Substitutions in a minibinder against a Pseudomonas aeruginosa AMP-binding protein

The target is an AMP-binding protein from Pseudomonas aeruginosa, possibly a single domain of it.

Target sequence: AAGVHGEIELSYRELNRRANVLAHRLRAEGVGPDVPVGIAMQRSPELVVALLAALKAGGAYVPMDPSYPAERLAFLAEDSGIGLLLTQTFLQDELPFNAQLTNLCLDDPSLF

Starting binder sequence: MKKIIIEYSVNKFSEKNLTKFAKFLESFLDKYDDDDDDAIITIRFVSTDDDDDDDDFTLRVREV

The two are predicted to dock like this:
Amino acid sequence: AAGVHGEIELSYRELNRRANVLAHRLRAEGVGPDVPVGIAMQRSPELVVALLAALKAGGAYVPMDPSYPAERLAFLAEDSGIGLLLTQTFLQDELPFNAQLTNLCLDDPSLF
Amino acid sequence: MKKIIIEYSVNKFSEKNLTKFAKFLESFLDKYDDDDDDAIITIRFVSTDDDDDDDDFTLRVREV
Repeated sequence: AAGVHGEIELSYRELNRRANVLAHRLRAEGVGPDVPVGIAMQRSPELVVALLAALKAGGAYVPMDPSYPAERLAFLAEDSGIGLLLTQTFLQDELPFNAQLTNLCLDDPSLF
Repeated sequence: MKKIIIEYSVNKFSEKNLTKFAKFLESFLDKYDDDDDDAIITIRFVSTDDDDDDDDFTLRVREV
């Protein structure tokens, strides 16, 4: 459906700061050129932070559109071999991933 | 203080569209790393009802 899905104002410095904080966390979790991170988020400012952080960490990412069927999301996670997922708190209960996958919810302000 | 509006309009949020957006944004934000002045950036996500099979997106950047 058409429409505006989210709008937020951030200073450039705050956007960059959040992306840098997350990038360091991704590196600490082992993300890098050969270790991708999963990104399962609705369109939102948090998605922007996640994408920038993955690029800053030098890692590949696996986009996992939450609107995909559960079987497709489960296959993407298994086939890609991710161990870490960037997502949002309200999506955690809807996503079909096993307990071995570590989640970081970017709508949690304590992460930054 | 500069105000910049980024409007990201896509027909779908595919891997290709997200990667293009991320690379654009990284390059765009690098421009402001060398600037003494901060900027306020408004990011607006808009979906379109285009039934096109191609992954298309439009970026509109305005300085206010």

Every structure and outcome here is computed, and none rests on a binding measurement.

Q: The starting binder is the template, the best design so far. What do Glu26Thr and Asp38Met do to it? Its helical Glu26 rests against target Leu55, and its loop residue Asp38 hydrogen-bonds to target Ser11 and the backbone of Tyr12 and Arg13.

A: The variant comes out behind in the prediction, with no reliable placement on the target. Methionine cannot reproduce the carboxylate's hydrogen bonds, a plausible cause, though Thr26 may contribute.

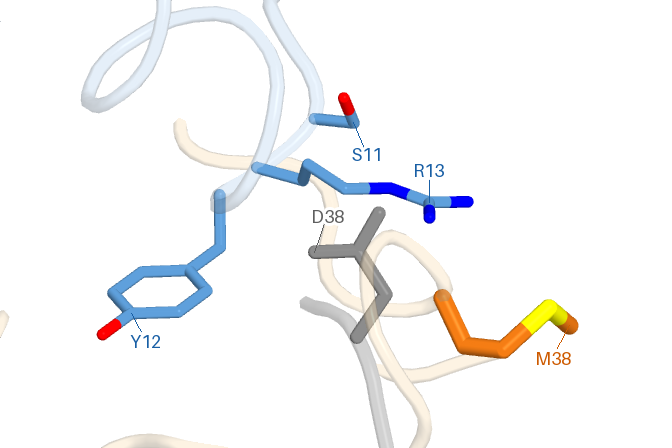
Asp38Met beside target Ser11, Tyr12 and Arg13, with the old side chain gray, the new one orange and target residues blue. Dashes in these pictures mark polar contacts in a single prediction; the text counts only contacts that most of the models share.

Q: What about Glu26Ala, Arg44Phe and Phe45Trp? Glu26 meets target Leu55. On the binder's second strand, Arg44 forms a salt bridge with target Glu7, while Phe45 touches target Arg43 and pairs with the backbone of His5 and Gly6.

A: The set is predicted to be tolerated, without gain. Ala26 only grazes the target, Phe44 meets Glu7 without a salt bridge, and Trp45 loses the His5 bond but reaches Ile8 and Leu47. Gains may offset losses, so the template stays.

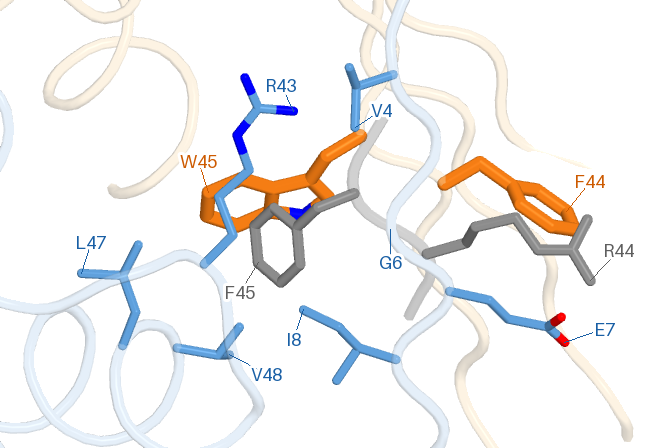
Phe45Trp and Arg44Phe near target Glu7, Ile8, Arg43 and Leu47.

Q: Leu25, in the binder's helix, lightly brushes target Val48 and Leu52. How does Leu25Tyr fare?

A: Predicted binding is weaker, and no dependable complex emerges. A large ring with a polar tip may fit poorly against this aliphatic patch.

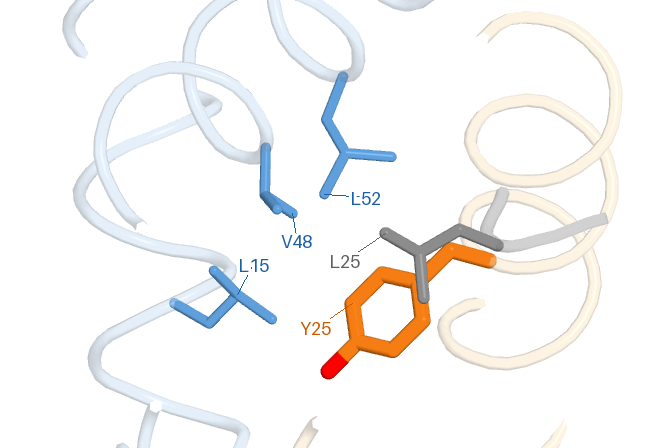
Leu25Tyr beside target Leu15, Val48 and Leu52.

Q: And Leu18Tyr, in the same helix, where leucine skims target Leu47, Leu51, Tyr61 and Pro63?

A: Predicted binding is about unchanged, and the template stays. Tyr18 settles against Leu47, so there seems to be room for a ring but little reward.

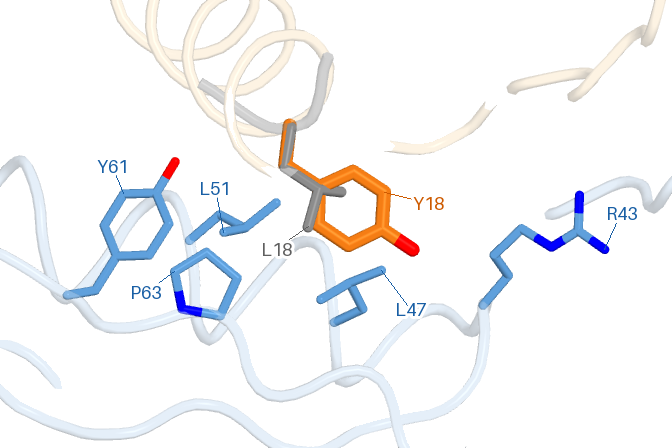
Leu18Tyr among target Leu47, Leu51, Tyr61 and Pro63.

Q: What follows from Phe45Val, given that Phe45 lies against target Arg43 and pairs with His5 and Gly6?

A: This variant is predicted to bind better and becomes the template. Val45 keeps the pairing and touches target His5, Arg43, Ser44 and Pro45. Binder Tyr8 and Val10 gain hydrogen bonds to target Ser44 and Arg43, respectively. Compact, strand-favoring valine probably lets the binder sit closer.

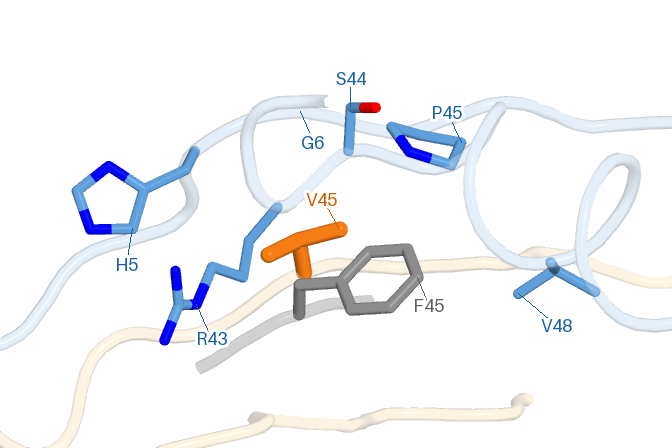
Phe45Val with target His5, Gly6, Arg43, Ser44 and Pro45.

Q: Val45 now nestles among target His5, Arg43, Ser44 and Pro45. What does Val45Lys do?

A: It is predicted to be severely damaging, and the binder's position becomes uncertain. A long, positive side chain probably suits neither the tight space nor the nearby target Arg43.

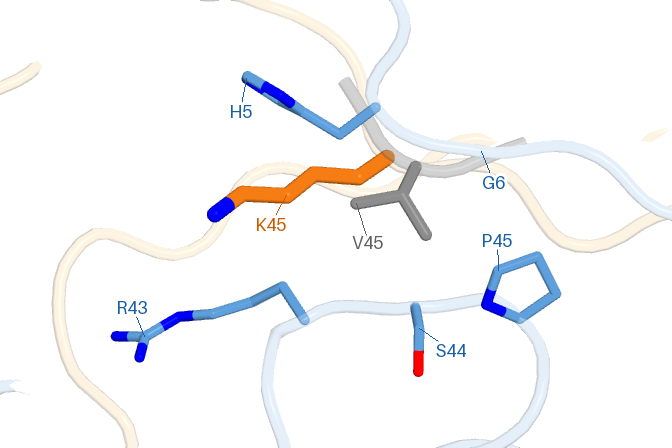
Val45Lys overlaid on the earlier pose, near target His5, Arg43 and Pro45.

Q: How do Phe13Glu, Leu18Lys and Asp49Leu fare? The binder's loop residue Phe13 contacts target Arg43, Leu47, Pro63 and Asp65, Leu18 contacts target Leu51, Tyr61 and Pro63, and Asp49 grazes target Ala1.

A: The variant scores far below the template in the prediction, without a credible pose. Placing charges in largely hydrophobic contacts is the likely cost, though no substitution is isolated.

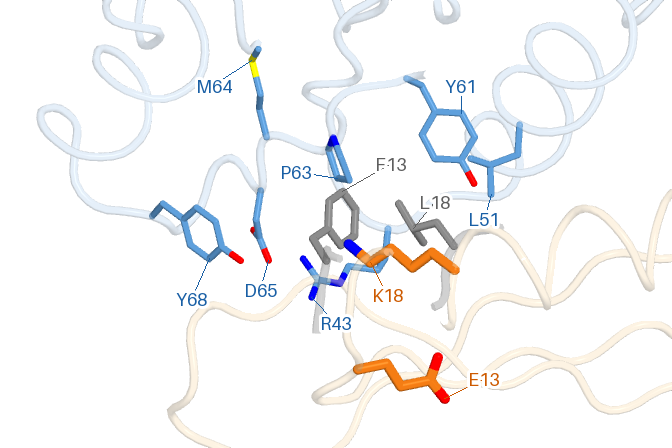
Phe13Glu and Leu18Lys overlaid on the earlier pose, near target Arg43, Leu51, Tyr61, Pro63 and Asp65.

Q: What of Leu18Ile with Val45Met? Leu18 touches target Leu51, Tyr61 and Pro63, and Val45 touches target His5, Arg43, Ser44 and Pro45.

A: The pair is predicted to bind worse. Ile18 retains only Leu51, Met45 loses Arg43, and binder Tyr8 loses its bond to target Ser44. Shape apparently matters even among hydrophobic residues, though either substitution could be responsible.

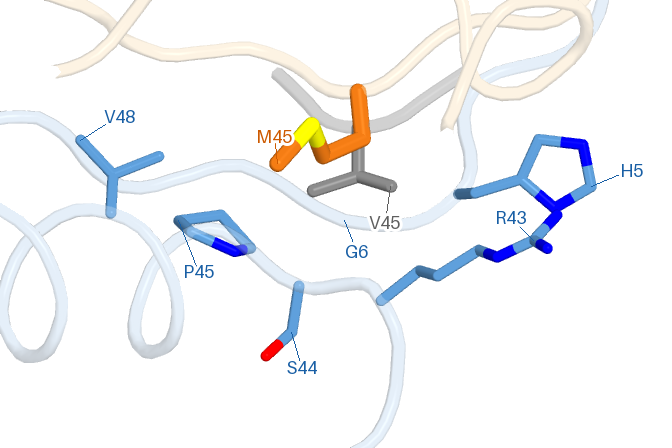
Val45Met beside target His5, Arg43, Ser44 and Pro45.

Q: Binder Glu15 leans on target Pro63, and Arg44 touches target Val4 and forms the salt bridge with Glu7. What happens with Glu15Asp and Arg44Ile?

A: Predicted binding is much weaker, with no trustworthy pose. Isoleucine cannot form the bridge, but an earlier variant managed without it, so the shorter Asp15 may matter too.

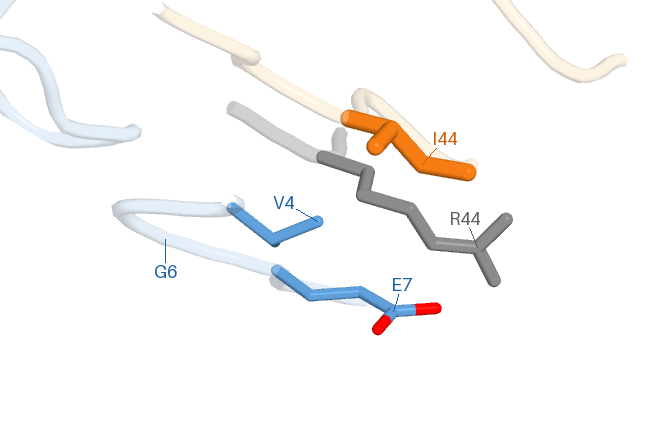
Arg44Ile near target Val4, Gly6 and Glu7.

Q: What about Ala39Val and Ile41Ala? Binder Ala39 pairs with the backbone of target Tyr12, while Ile41 pairs with target Leu10 and lies against Tyr12.

A: This variant falls far behind in the prediction and cannot be placed reliably. Backbone bonds remain chemically possible, so lost packing at 41 or crowding at 39 is the likelier explanation.

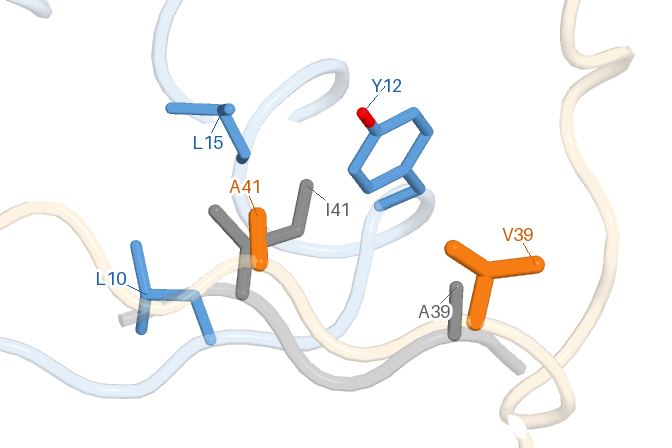
Ile41Ala and Ala39Val beside target Leu10, Tyr12 and Leu15.

Q: How do Ile43Arg, Val45Trp and Val46Ile fare? Binder Ile43 sits among target Ile8, Leu15, Pro45 and Val48, Val45 meets target His5 and residues 43 to 45, and Val46 brushes target Gly3 and His5.

A: Together they are predicted to be highly damaging, leaving no convincing complex. Arginine in a hydrophobic pocket is the chief suspect, although Trp45 may also undo valine's close fit.

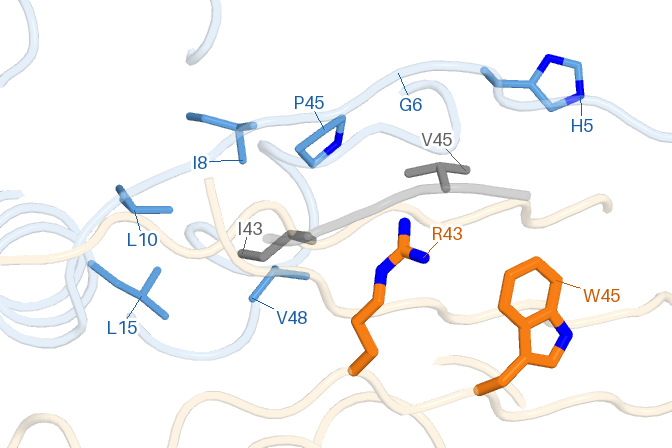
Val45Trp and Ile43Arg overlaid on the earlier pose, near target His5, Ile8, Leu15, Pro45 and Val48.

Q: And Lys23Pro, Thr42Leu and Ile43Leu? Binder Lys23 skims target Leu55, Thr42 touches target Glu7 and hydrogen-bonds to Glu9, and Ile43 fills the pocket by target Ile8 and Val48.

A: The variant is predicted to bind much worse, and its pose is unresolved. Proline may break the helix, and leucine favors strands less than the residues it replaces. These effects cannot be separated.

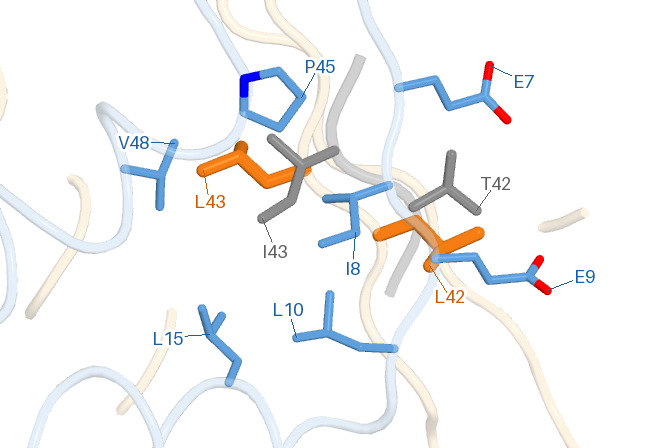
Ile43Leu and Thr42Leu overlaid on the earlier pose, near target Glu7, Ile8, Glu9 and Val48.

Q: Tyr8, on the binder's first strand, hydrogen-bonds to the backbone of target Ser44 and touches Val48. Leu18 meets target Leu51, Tyr61 and Pro63. What do Tyr8Phe and Leu18Tyr do?

A: They come out behind in the prediction. Phe8 has no lasting target contact, while Tyr18 keeps those neighbors and adds Leu47. Since Leu18Tyr was neutral on the earlier template, the missing hydroxyl at 8 is the likelier cause.

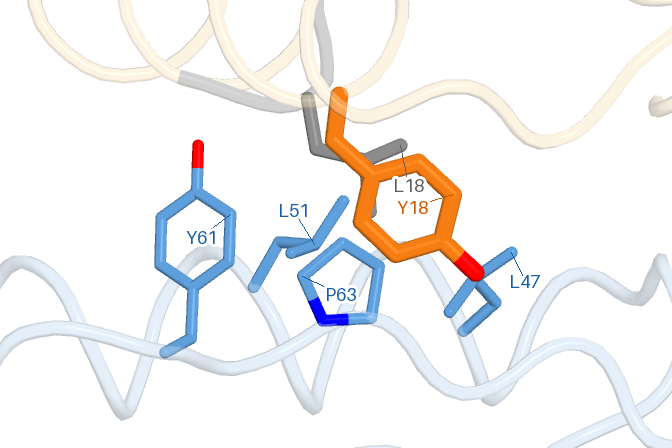
Leu18Tyr with target Leu47, Leu51, Tyr61 and Pro63.

Q: What comes of Thr19Val, Asp37Glu and Val45Ile? Binder Thr19 hydrogen-bonds to target Tyr61, Asp37 grazes target Tyr12, and Val45 fits against target His5 and residues 43 to 45.

A: Predicted binding is far weaker, with no secure placement. Valine lacks threonine's hydroxyl and isoleucine may crowd position 45, but neither explanation is tested alone.

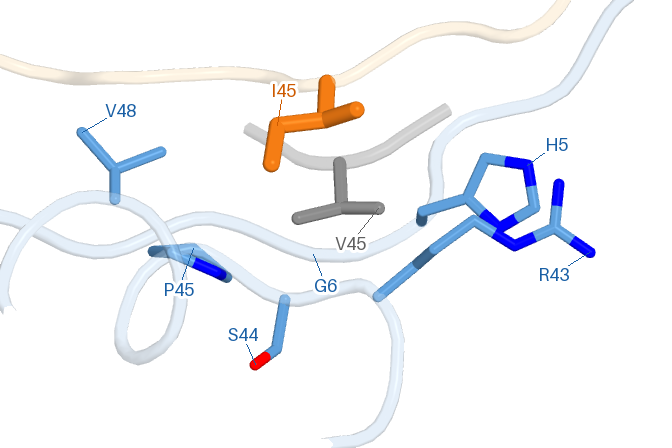
Val45Ile beside target His5, Arg43, Ser44 and Pro45.

Q: What about Asp33Lys and Ser47Asn? The binder's helical Asp33 hydrogen-bonds to target Tyr12, and its loop residue Ser47 pairs with target Gly3 and touches His5.

A: The pair scores far above the template in the prediction and replaces it. Lys33 lies against Tyr12, and Asn47 keeps the Gly3 pairing while adding a hydrogen bond to His5. Lysine may also ease repulsion in this aspartate-rich stretch of the binder. Neither substitution can claim the gain alone.

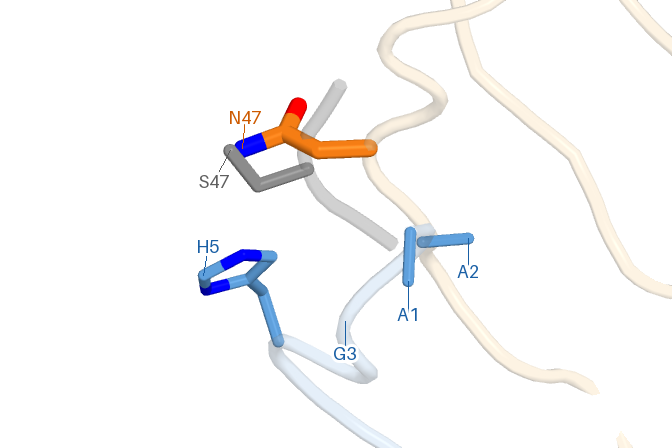
Ser47Asn near target Ala1, Ala2, Gly3 and His5.

Q: Binder Thr42 touches target Glu7 and hydrogen-bonds to Glu9. How does Thr42Lys fare?

A: It is predicted to be tolerated but no better, so the template stays. Lys42 rests against Glu9 without the hydrogen bond, and binder Lys3 gains a salt bridge to that glutamate, perhaps compensating.

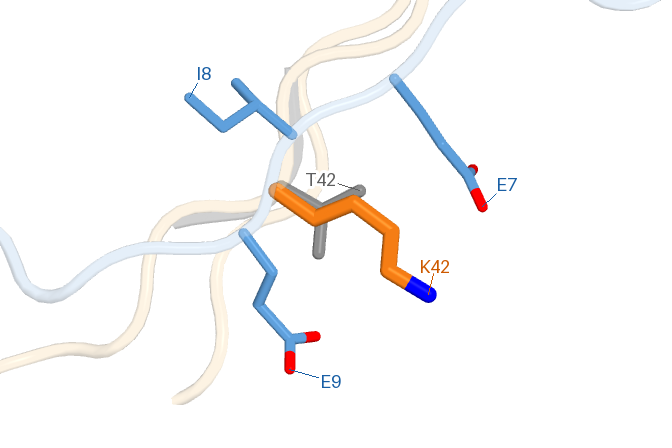
Thr42Lys beside target Glu7, Ile8 and Glu9.

Q: And Phe13Gly, where the binder's ring contacts target Arg43, Leu47, Pro63, Met64 and Asp65?

A: Predicted binding is much weaker. Gly13 merely brushes Arg43, and binder Lys33 loses target Tyr12. This lone substitution suggests that the ring is an anchor, though glycine may also loosen the loop.

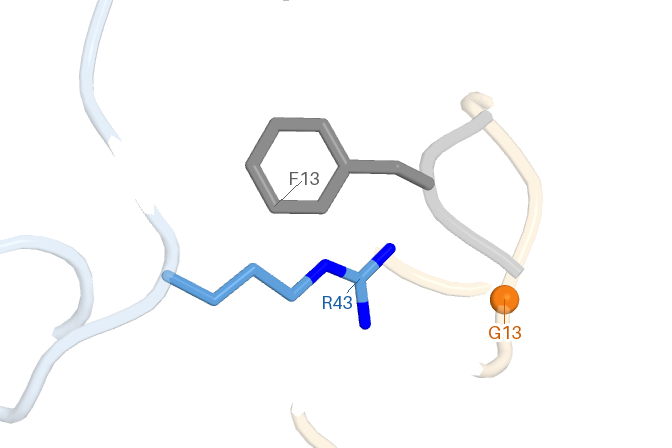
Phe13Gly near target Arg43, with the old binder overlaid on the new pose.

Q: What do Phe13Ile, Thr42Asp and Asn47Trp do? Phe13 occupies that same target pocket, Thr42 bonds to target Glu9 beside Glu7, and Asn47 bonds to target Gly3 and His5.

A: The variant lands far behind in the prediction, with no reliable pose. Isoleucine may underfill the pocket, aspartate may repel the glutamates, and tryptophan may crowd His5. Any could contribute.

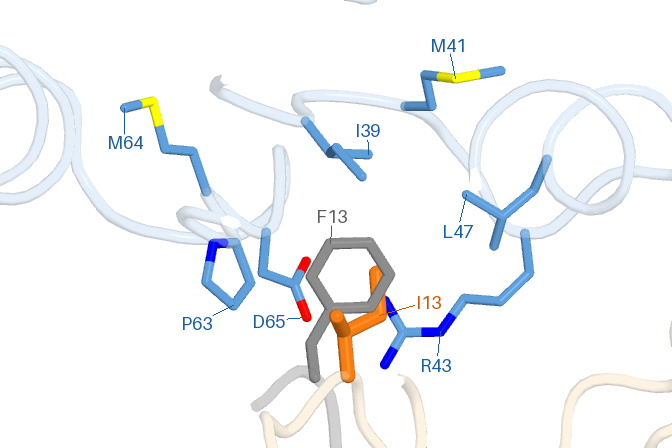
Phe13Ile overlaid on the earlier pose, among target Arg43, Leu47, Pro63, Met64 and Asp65.

Q: How do Ser9Thr, Glu26Asp and Asp49Glu fare? Binder Ser9 has no persistent target contact, Glu26 rests on target Leu55, and Asp49 skims target Ala1.

A: The set is predicted to be advantageous and becomes the template. Asp26 still meets Leu55, while Thr9 and Glu49 make no steady contact. Binder Tyr8 gains packing against target Ser44, and Val45 loses target Pro45. These contacts do not explain the gain.

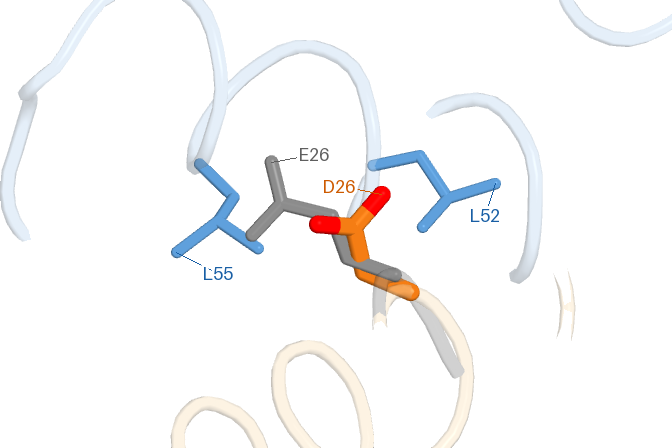
Glu26Asp beside target Leu52 and Leu55.

That variant is the best overall and is predicted to bind far better than the start, with a confidently modelled interface. It carries Ser9Thr, Glu26Asp, Asp33Lys, Phe45Val, Ser47Asn and Asp49Glu.

Final binder sequence: MKKIIIEYTVNKFSEKNLTKFAKFLDSFLDKYKDDDDDAIITIRVVNTEDDDDDDDFTLRVREV

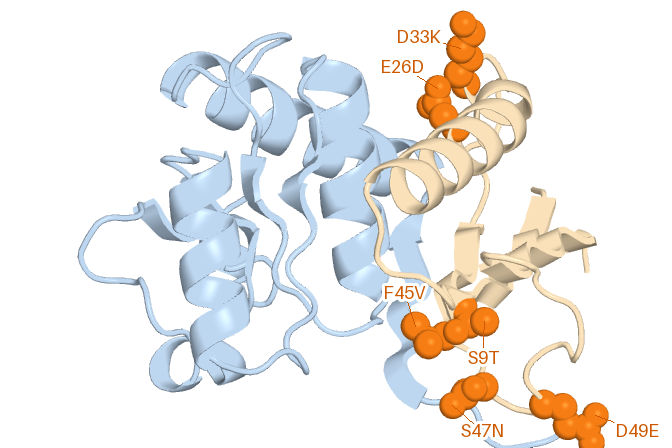
The final complex, with the target pale blue, the binder pale orange and side chains that differ from the start as orange spheres.

The predictions favor a binder whose residues 39 to 45 pair backbone to backbone with the target stretch from His5 to Tyr12. Along it they favor isoleucine at 41 and 43 and a compact valine at 45, with threonine or lysine at 42 facing the target's glutamates. Binder Asp38 supplies a carboxylate for target Ser11 and Arg13.

Beside that strand, they favor Phe13 in the pocket between target Arg43 and Pro63, Tyr8 with its hydroxyl toward target Ser44, and leucines at 18 and 25 against target Leu51 and Val48. Lys33 and Asn47 are favored as a pair, although Asn47 shows no steady contact in the final model.

The clearest things to avoid are lysine at 45, glycine at 13 and tyrosine at 25. Combined substitutions also argue, less directly, against charges at 13, 18 and 43 and against proline in the helix.